# Nanobody variants against the copper chaperone CopZ

The target is CopZ from an unclassified Desulfotomaculum, possibly a single domain of it: MKKETIKISGMSCAACAARIEKKLNSLDGIRKASVNLTTEKANIAYQPGRVKVEEMISAIQTLGYSAENIGEIDNGRQIEQKELEIKVLRLLLLFSPA

The starting binder is a nanobody, numbered sequentially along the chain: QVQLVETGGGLVQPGGSLKLSCAASGSAVSDLDMGWYRQAPGKQRELVATMNDDGTTKSEDSVKGRFTISRDNAKNTVYLQMNSLKPEDTAVYYCNALDPERGFEDYWGQGTQVTVSS

Folding the sequences together gives this model.
Amino acid sequence: MKKETIKISGMSCAACAARIEKKLNSLDGIRKASVNLTTEKANIAYQPGRVKVEEMISAIQTLGYSAENIGEIDNGRQIEQKELEIKVLRLLLLFSPA
Amino acid sequence: QVQLVETGGGLVQPGGSLKLSCAASGSAVSDLDMGWYRQAPGKQRELVATMNDDGTTKSEDSVKGRFTISRDNAKNTVYLQMNSLKPEDTAVYYCNALDPERGFEDYWGQGTQVTVSS
Repeated sequence: MKKETIKISGMSCAACAARIEKKLNSLDGIRKASVNLTTEKANIAYQPGRVKVEEMISAIQTLGYSAENIGEIDNGRQIEQKELEIKVLRLLLLFSPA
Repeated sequence: QVQLVETGGGLVQPGGSLKLSCAASGSAVSDLDMGWYRQAPGKQRELVATMNDDGTTKSEDSVKGRFTISRDNAKNTVYLQMNSLKPEDTAVYYCNALDPERGFEDYWGQGTQVTVSS
């Protein structure tokens, strides 16, 4: 059994979190998923080889929410790459035409 | 502290039945997400069946229709009824609990051996 954490953007209410949680728990290979509105995260326990993180992200996106895998980023290199992408996006926003 | 103890394993002929028990202490099984796993020699541990705290059950396709998970809240015990057993079901069977209120803290029993052989 393996555990992942996914950042979910666009949840505005408890019903949104419950809908995502129900969808994730319906996927083959999911042991248990819990979605927290306050932290904007899904915590997922799953069977590797039966379901991939890409499928979890796709399920969330199909419901109309943004999803980003942050639990797999315990590898410092992947964390650094995502931080760089965020910094580039922030710089683009700072230099946007007024 | 949640503790889980499995019982009911043994040797059975193909086509036979066994009922496994998982006695829990330290928390009510109705507050936990309960599951059964198995590990055959040389294979990774695999999920067999689950029961959520609301009583919803799910069985894996390899055992669907043959294995049924159930619970008795008064005895604080979860069961796995195994019917139509095949040699491929030979494994150590483990009880598992997840506590959704504690960040999916997981608990495991020591396992019980099930052997299906003629």

All structures and effects on binding described here come from computational prediction, not from laboratory measurement.

1. With D54G/F104N, computed binding goes up sharply. In CDR3, F104 lies across target residues K32, A33, S34, N43 and I44, with a backbone hydrogen bond to target K3. The smaller N104 gives up most of this but hydrogen-bonds to S34 and to the backbone of K32 and N43, which may suit these exposed strands. Position 54 in CDR2 has no steady contact before or after. In the framework, Y37 gains a hydrogen bond to target R31, L47 reaches target Q47, and E60 is no longer near the like charge of target D28. The swaps share the credit, and this mutant becomes the baseline.

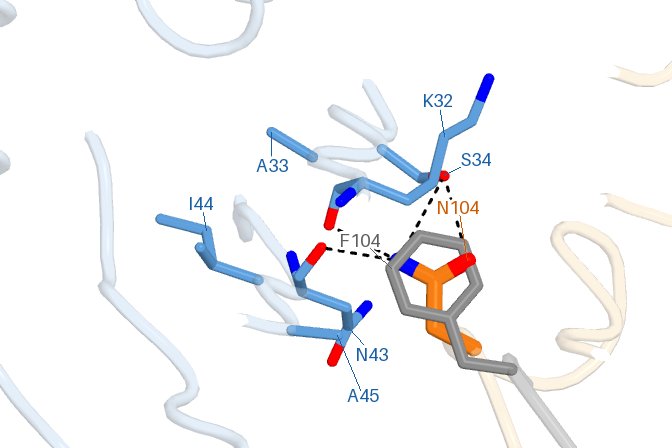
F104N beside target K32, S34 and N43, with the old side chain in gray, the new one in orange and target residues in blue. Dashes in these pictures mark polar contacts in a single prediction; some don't hold up in repeat predictions, and the text doesn't count them.

2. D53L/N96R sends computed binding far down. In the baseline, D53 in CDR2 only grazes target K32, while N96 in CDR3 hydrogen-bonds to target R31. The mutant has no reliable placement on the target, so its contacts cannot be read. An arginine at 96 would put positive charge next to R31, and the other swap removes an acid near K32. Neither is kept.

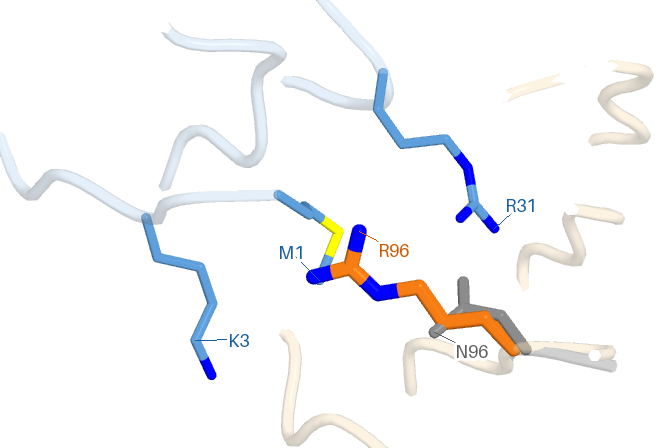
N96R overlaid on the baseline pose, with target M1, K3 and R31.

3. Computed binding drops steeply with L98R/D106Y. Both positions are in CDR3: L98 rests against target M1, R31 and K32, and D106 touches M1 and forms a salt bridge with target K3. The model cannot dock the mutant with confidence. Adding a positive charge and removing a negative one probably both work against such a basic surface. The baseline stands.

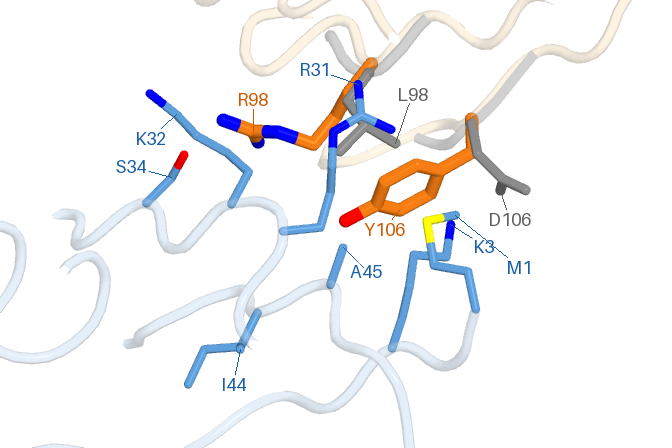
L98R and D106Y overlaid on the baseline pose, with target M1, K3, R31 and K32.

4. The pair D33N/K58Y lowers computed binding by a wide margin. D33 in CDR1 forms a salt bridge with target K32 and a hydrogen bond to R31 that involves backbone, whereas K58 in CDR2 has no lasting contact. No dependable complex emerges. Asparagine keeps the shape of aspartate without its charge, making the lost salt bridge a plausible cause, although K58Y may contribute.

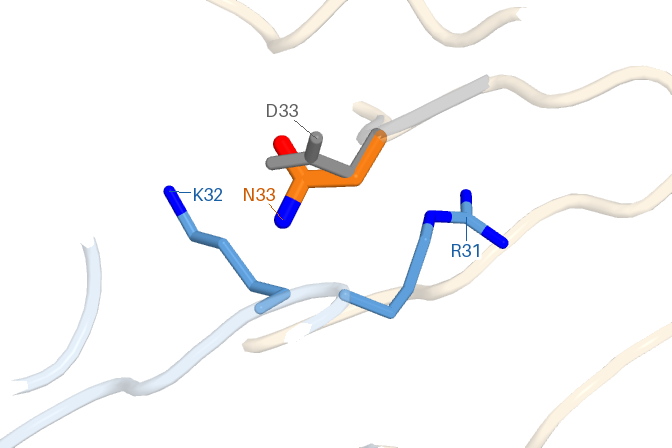
D33N overlaid on the baseline pose, with target R31 and K32.

5. For G35S/L98F, computed binding goes down heavily. G35 in CDR1 sits at the edge of contact with target R31, and L98 lies against the same arginine. Both swaps add bulk there, and the mutant's position on CopZ becomes uncertain. Crowding around R31 is a reasonable guess, and both swaps are dropped.

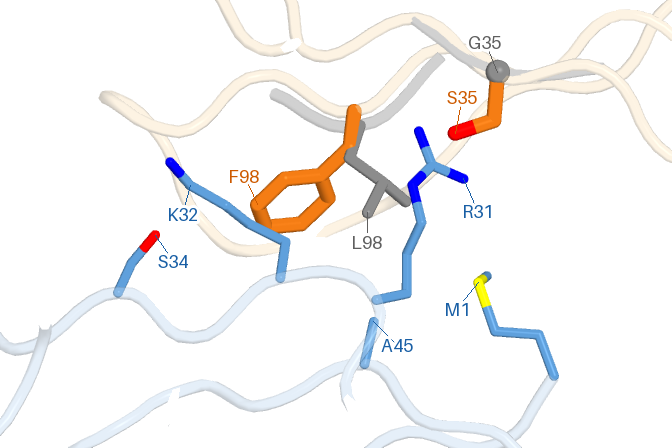
G35S and L98F overlaid on the baseline pose, with target M1, R31 and K32.

6. D33E/N104D brings a large fall in computed binding, and no binding mode is trustworthy. Glutamate keeps the charge of D33 but carries it one carbon farther out, perhaps out of register with target K32. Aspartate at 104 lacks the amide that lets asparagine donate hydrogen bonds, so it could not pair with backbone carbonyls on the target's strands. A basic target evidently does not reward every added acid.

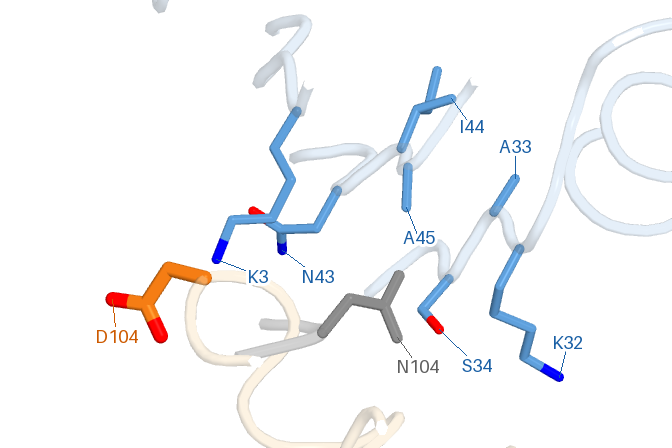
N104D overlaid on the baseline pose, with target K32, S34 and N43.

7. Under N96K/N104F, computed binding is far lower. The mutant replaces the asparagine bonded to target R31 and the one bonded to target K32, S34 and N43, and its pose is unresolved. The starting design does dock with F104, so suspicion falls more on the lysine, which would face R31 with a like charge. The baseline is unchanged.

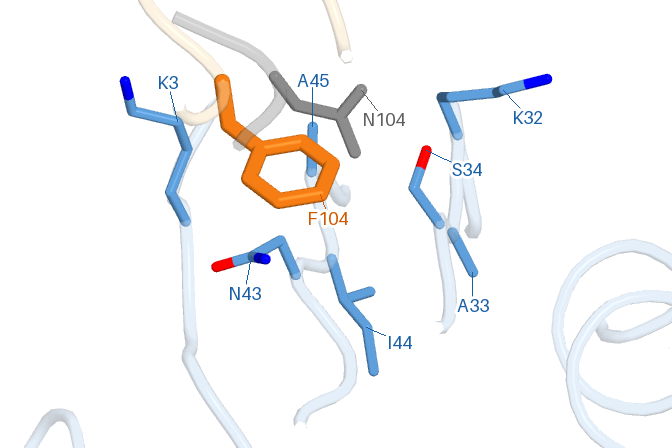
N104F overlaid on the baseline pose, with target K32, S34, N43 and I44.

8. Swapping in D33S/P100I drives computed binding down a long way. The baseline holds target K32 with both the D33 salt bridge and the ring of P100 in CDR3. Serine cannot supply the charge, and losing proline may loosen the loop. The predicted complex is too uncertain to show which matters more.

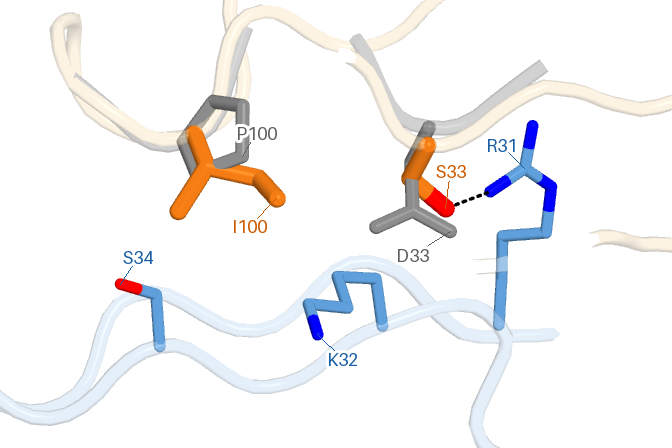
D33S and P100I, with target R31, K32 and S34.

9. Computed binding falls substantially with N96Y/L98I, and the model settles on no convincing arrangement. Both residues contact target R31 in the baseline. Tyrosine is much larger than the hydrogen-bonding N96, while isoleucine branches closer to the backbone than leucine does. Either could spoil the fit around the arginine, and neither is carried forward.

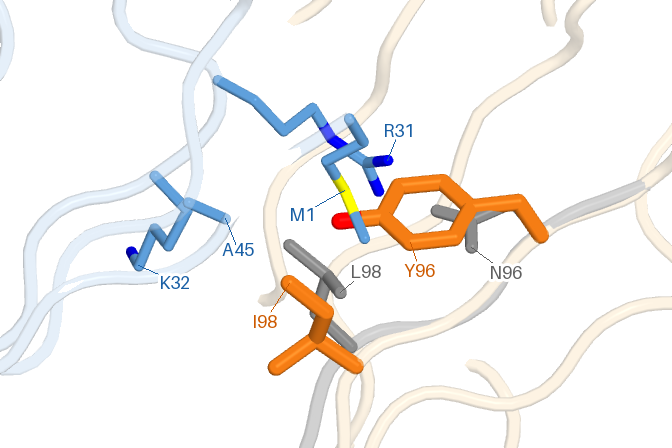
N96Y and L98I overlaid on the baseline pose, with target M1, R31 and K32.

10. With D53E/N104L, computed binding goes up. Where D53 only brushes target K32, the longer E53 forms a salt bridge with it. L104 trades the asparagine's hydrogen bonds for contact with target K32, S34, N43 and I44, and restores the backbone hydrogen bond to target K3. The glutamate's extra reach and a medium-sized hydrophobic group on the strands could each help, but the two are not tested apart. This mutant is the new baseline.

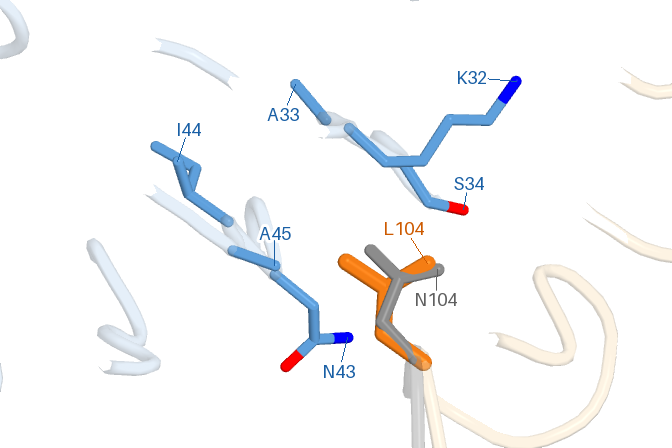
N104L beside target K32, S34, N43 and I44.

11. E53S/N96Y takes computed binding down sharply. It removes the new salt bridge to target K32 along with the asparagine that bonds to target R31, and the nanobody can no longer be placed with any certainty. Arginine, lysine and tyrosine at 96 all appear in such mutants, which suggests that the site needs a small neutral residue, though each comes with a second swap.

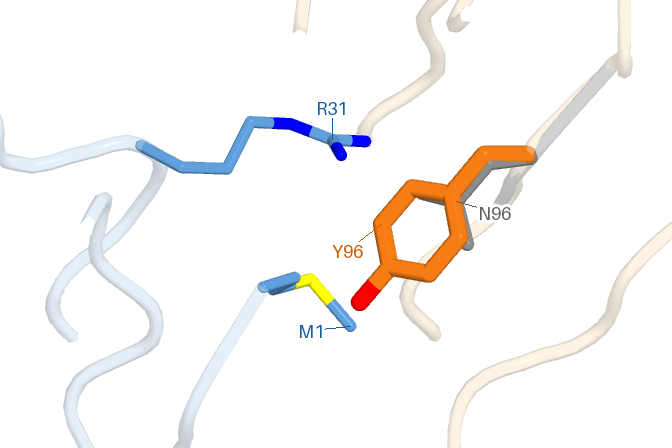
N96Y overlaid on the baseline pose, with target M1 and R31.

12. A large decrease in computed binding follows N52Q/L104P. N52 in CDR2 makes only marginal contact with target K32, whereas L104 is central to the interface. Proline has no backbone NH and restricts the loop's shape, so it may disrupt both the bond to target K3 and the packing on the strands. With no credible pose to inspect, this remains an inference.

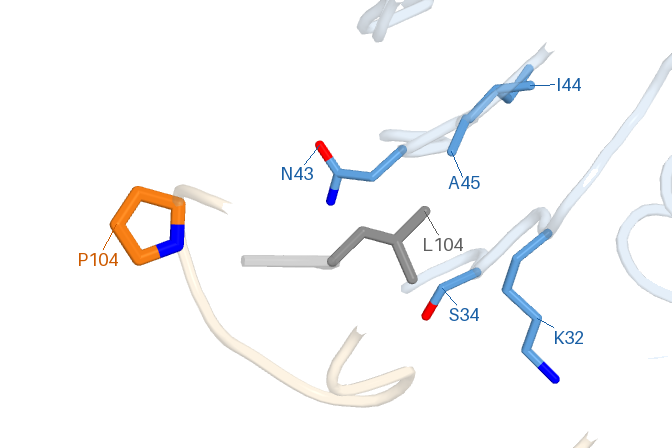
L104P overlaid on the baseline pose, with target K32, S34, N43 and I44.

13. L98V/G103S also leaves computed binding much lower, with the docking in doubt. Valine may be too short to reach target M1 and R31 as L98 does. G103 in CDR3 just skims target N43, and serine there could crowd it or limit the loop's turn. Larger, smaller and differently branched replacements for L98 all fare badly in their pairs, hinting at a shape-specific fit.

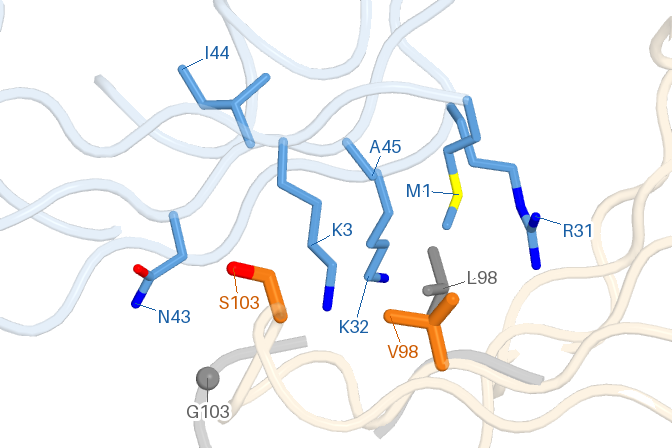
L98V and G103S overlaid on the baseline pose, with target M1, R31 and N43.

14. Computed binding goes far down with D33Y/L104E. In this baseline, D33 forms salt bridges with both target R31 and K32, which tyrosine cannot do. Glutamate at 104 puts a charge where leucine lies against the target's strands, including the hydrophobic I44. The mutant yields no well-supported complex, and the baseline stays.

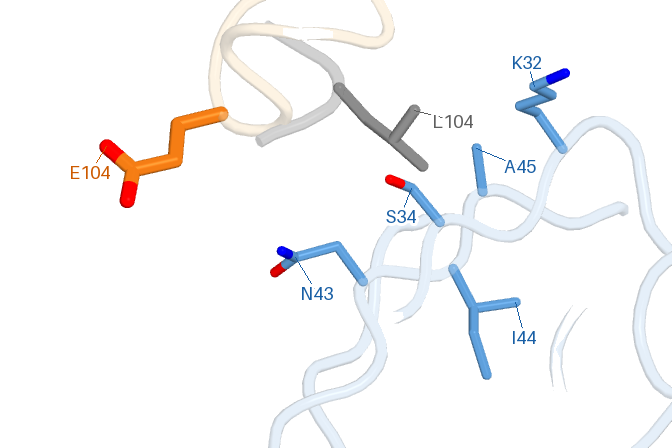
L104E overlaid on the baseline pose, with target K32, S34, N43 and I44.

15. M34I/L104F cuts computed binding severely. The nanobody still docks, and position 34 in CDR1 has only slight contact with target R31 either way. F104 keeps all the leucine's contacts and adds target A33 and A45, while binder Y37 loses touch with target M1. These contacts do not explain so large a drop, but they show that touching more residues need not help.

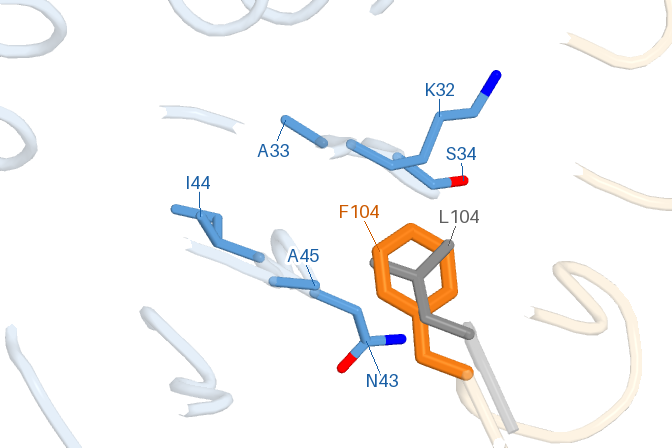
L104F beside target K32, A33, S34, N43, I44 and A45.

16. With L104F/D106E, computed binding again goes down steeply. F104 keeps the backbone bond to target K3 and packs against K3 and A45, but leaves S34. E106 still touches target M1 but loses the salt bridge to K3. In the framework, Y37 and L47 part from target M1 and Q47 respectively, and E60 comes near the like-charged target D28. The bulkier ring or the longer acid may shift the whole nanobody. Neither swap is kept.

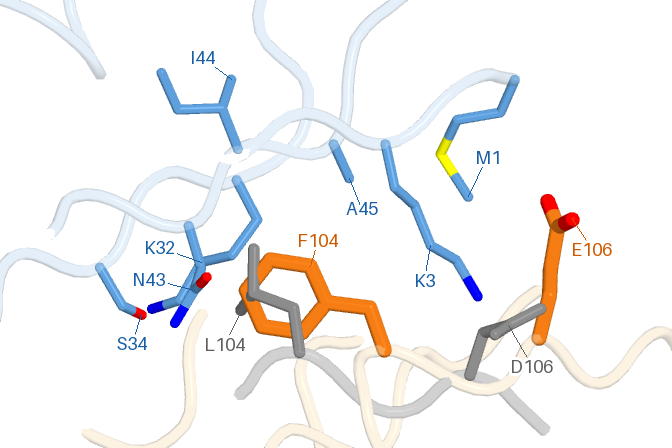
L104F and D106E, with target M1, K3, K32, N43 and A45.

17. G35L/T50R produces a major drop in computed binding. Binder G35 and T50, the latter in CDR2, are small residues that border target R31. Leucine would take up room there, and arginine would add both bulk and a repelling charge. The model finds no reliable pose, consistent with R31 needing space.

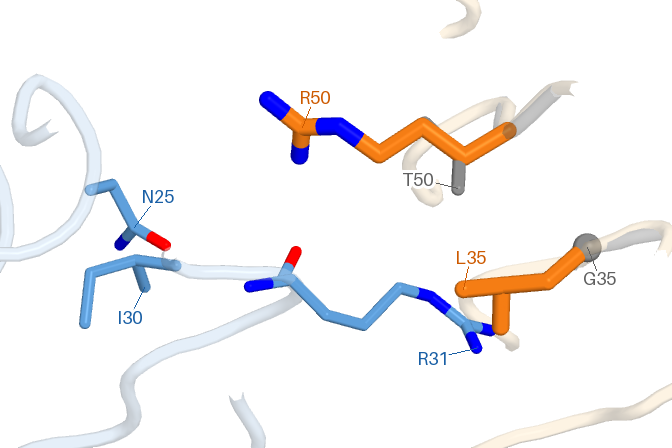
G35L and T50R overlaid on the baseline pose, with target N25, I30 and R31.

18. Computed binding is much reduced by D33E/L104I. The complex still forms in the model, and E33 keeps the backbone hydrogen bond to target R31 and the packing against K32, but both salt bridges are gone. I104 retains the bond to target K3 and exchanges contact with I44 for A33. The lost charge pairs are a likely cause, suggesting that length matters at 33 as well as charge, though the isoleucine may share the blame.

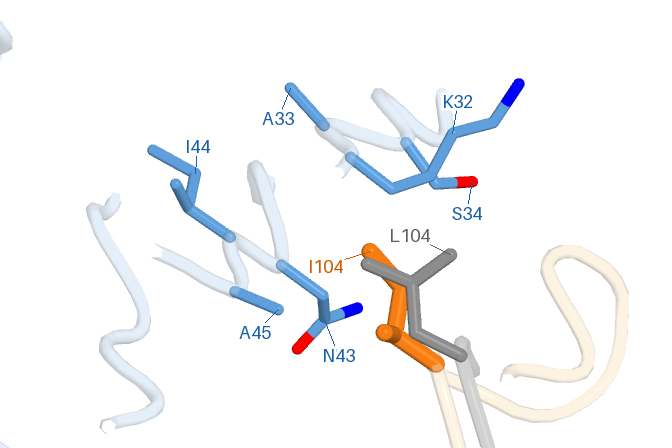
L104I beside target K32, A33, S34, N43 and I44.

The best design is mutant 10, which carries D53E/D54G/F104L relative to the start and has far higher computed binding and a confidently predicted interface: QVQLVETGGGLVQPGGSLKLSCAASGSAVSDLDMGWYRQAPGKQRELVATMNEGGTTKSEDSVKGRFTISRDNAKNTVYLQMNSLKPEDTAVYYCNALDPERGLEDYWGQGTQVTVSS

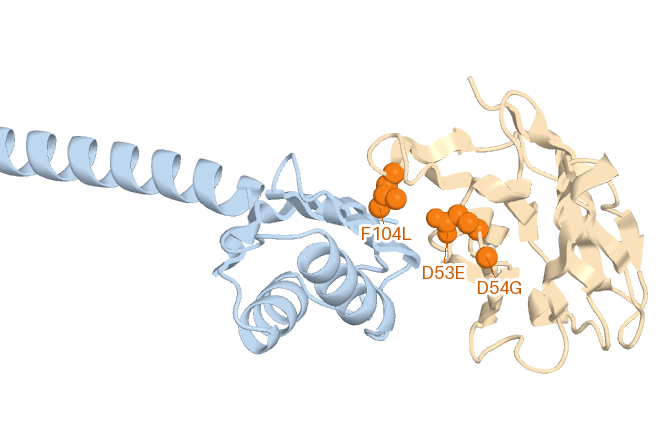
The final complex, with the target in pale blue, the binder in pale orange and side chains that differ from the start as orange spheres.

The predictions favor a binder that meets the basic strand residues of CopZ with acids of the right length. On the binder, D33 pairs with target R31 and K32, E53 with K32, D106 with K3, and framework E60 with the target's loop residue R50. Glutamate fits at 53, whereas only aspartate keeps the salt bridges at 33 and 106.

Target R31 appears to need a close, uncrowded surround, with hydrogen bonds from binder Y37 and N96, packing from L47, T50 and L98, and glycine at 35. Binder Y37, L98 and D106 also cover target M1. At binder position 104, the favored designs carry a medium-sized neutral residue: leucine lying across target K32, S34, N43 and I44, or asparagine hydrogen-bonding to the same strands.

The predictions argue against positive charge or extra bulk near target R31, any replacement tried for binder D33, N96 or L98, and an acid, proline, isoleucine or phenylalanine at 104. Because every mutant carries two swaps, these preferences are inferred from patterns across mutants.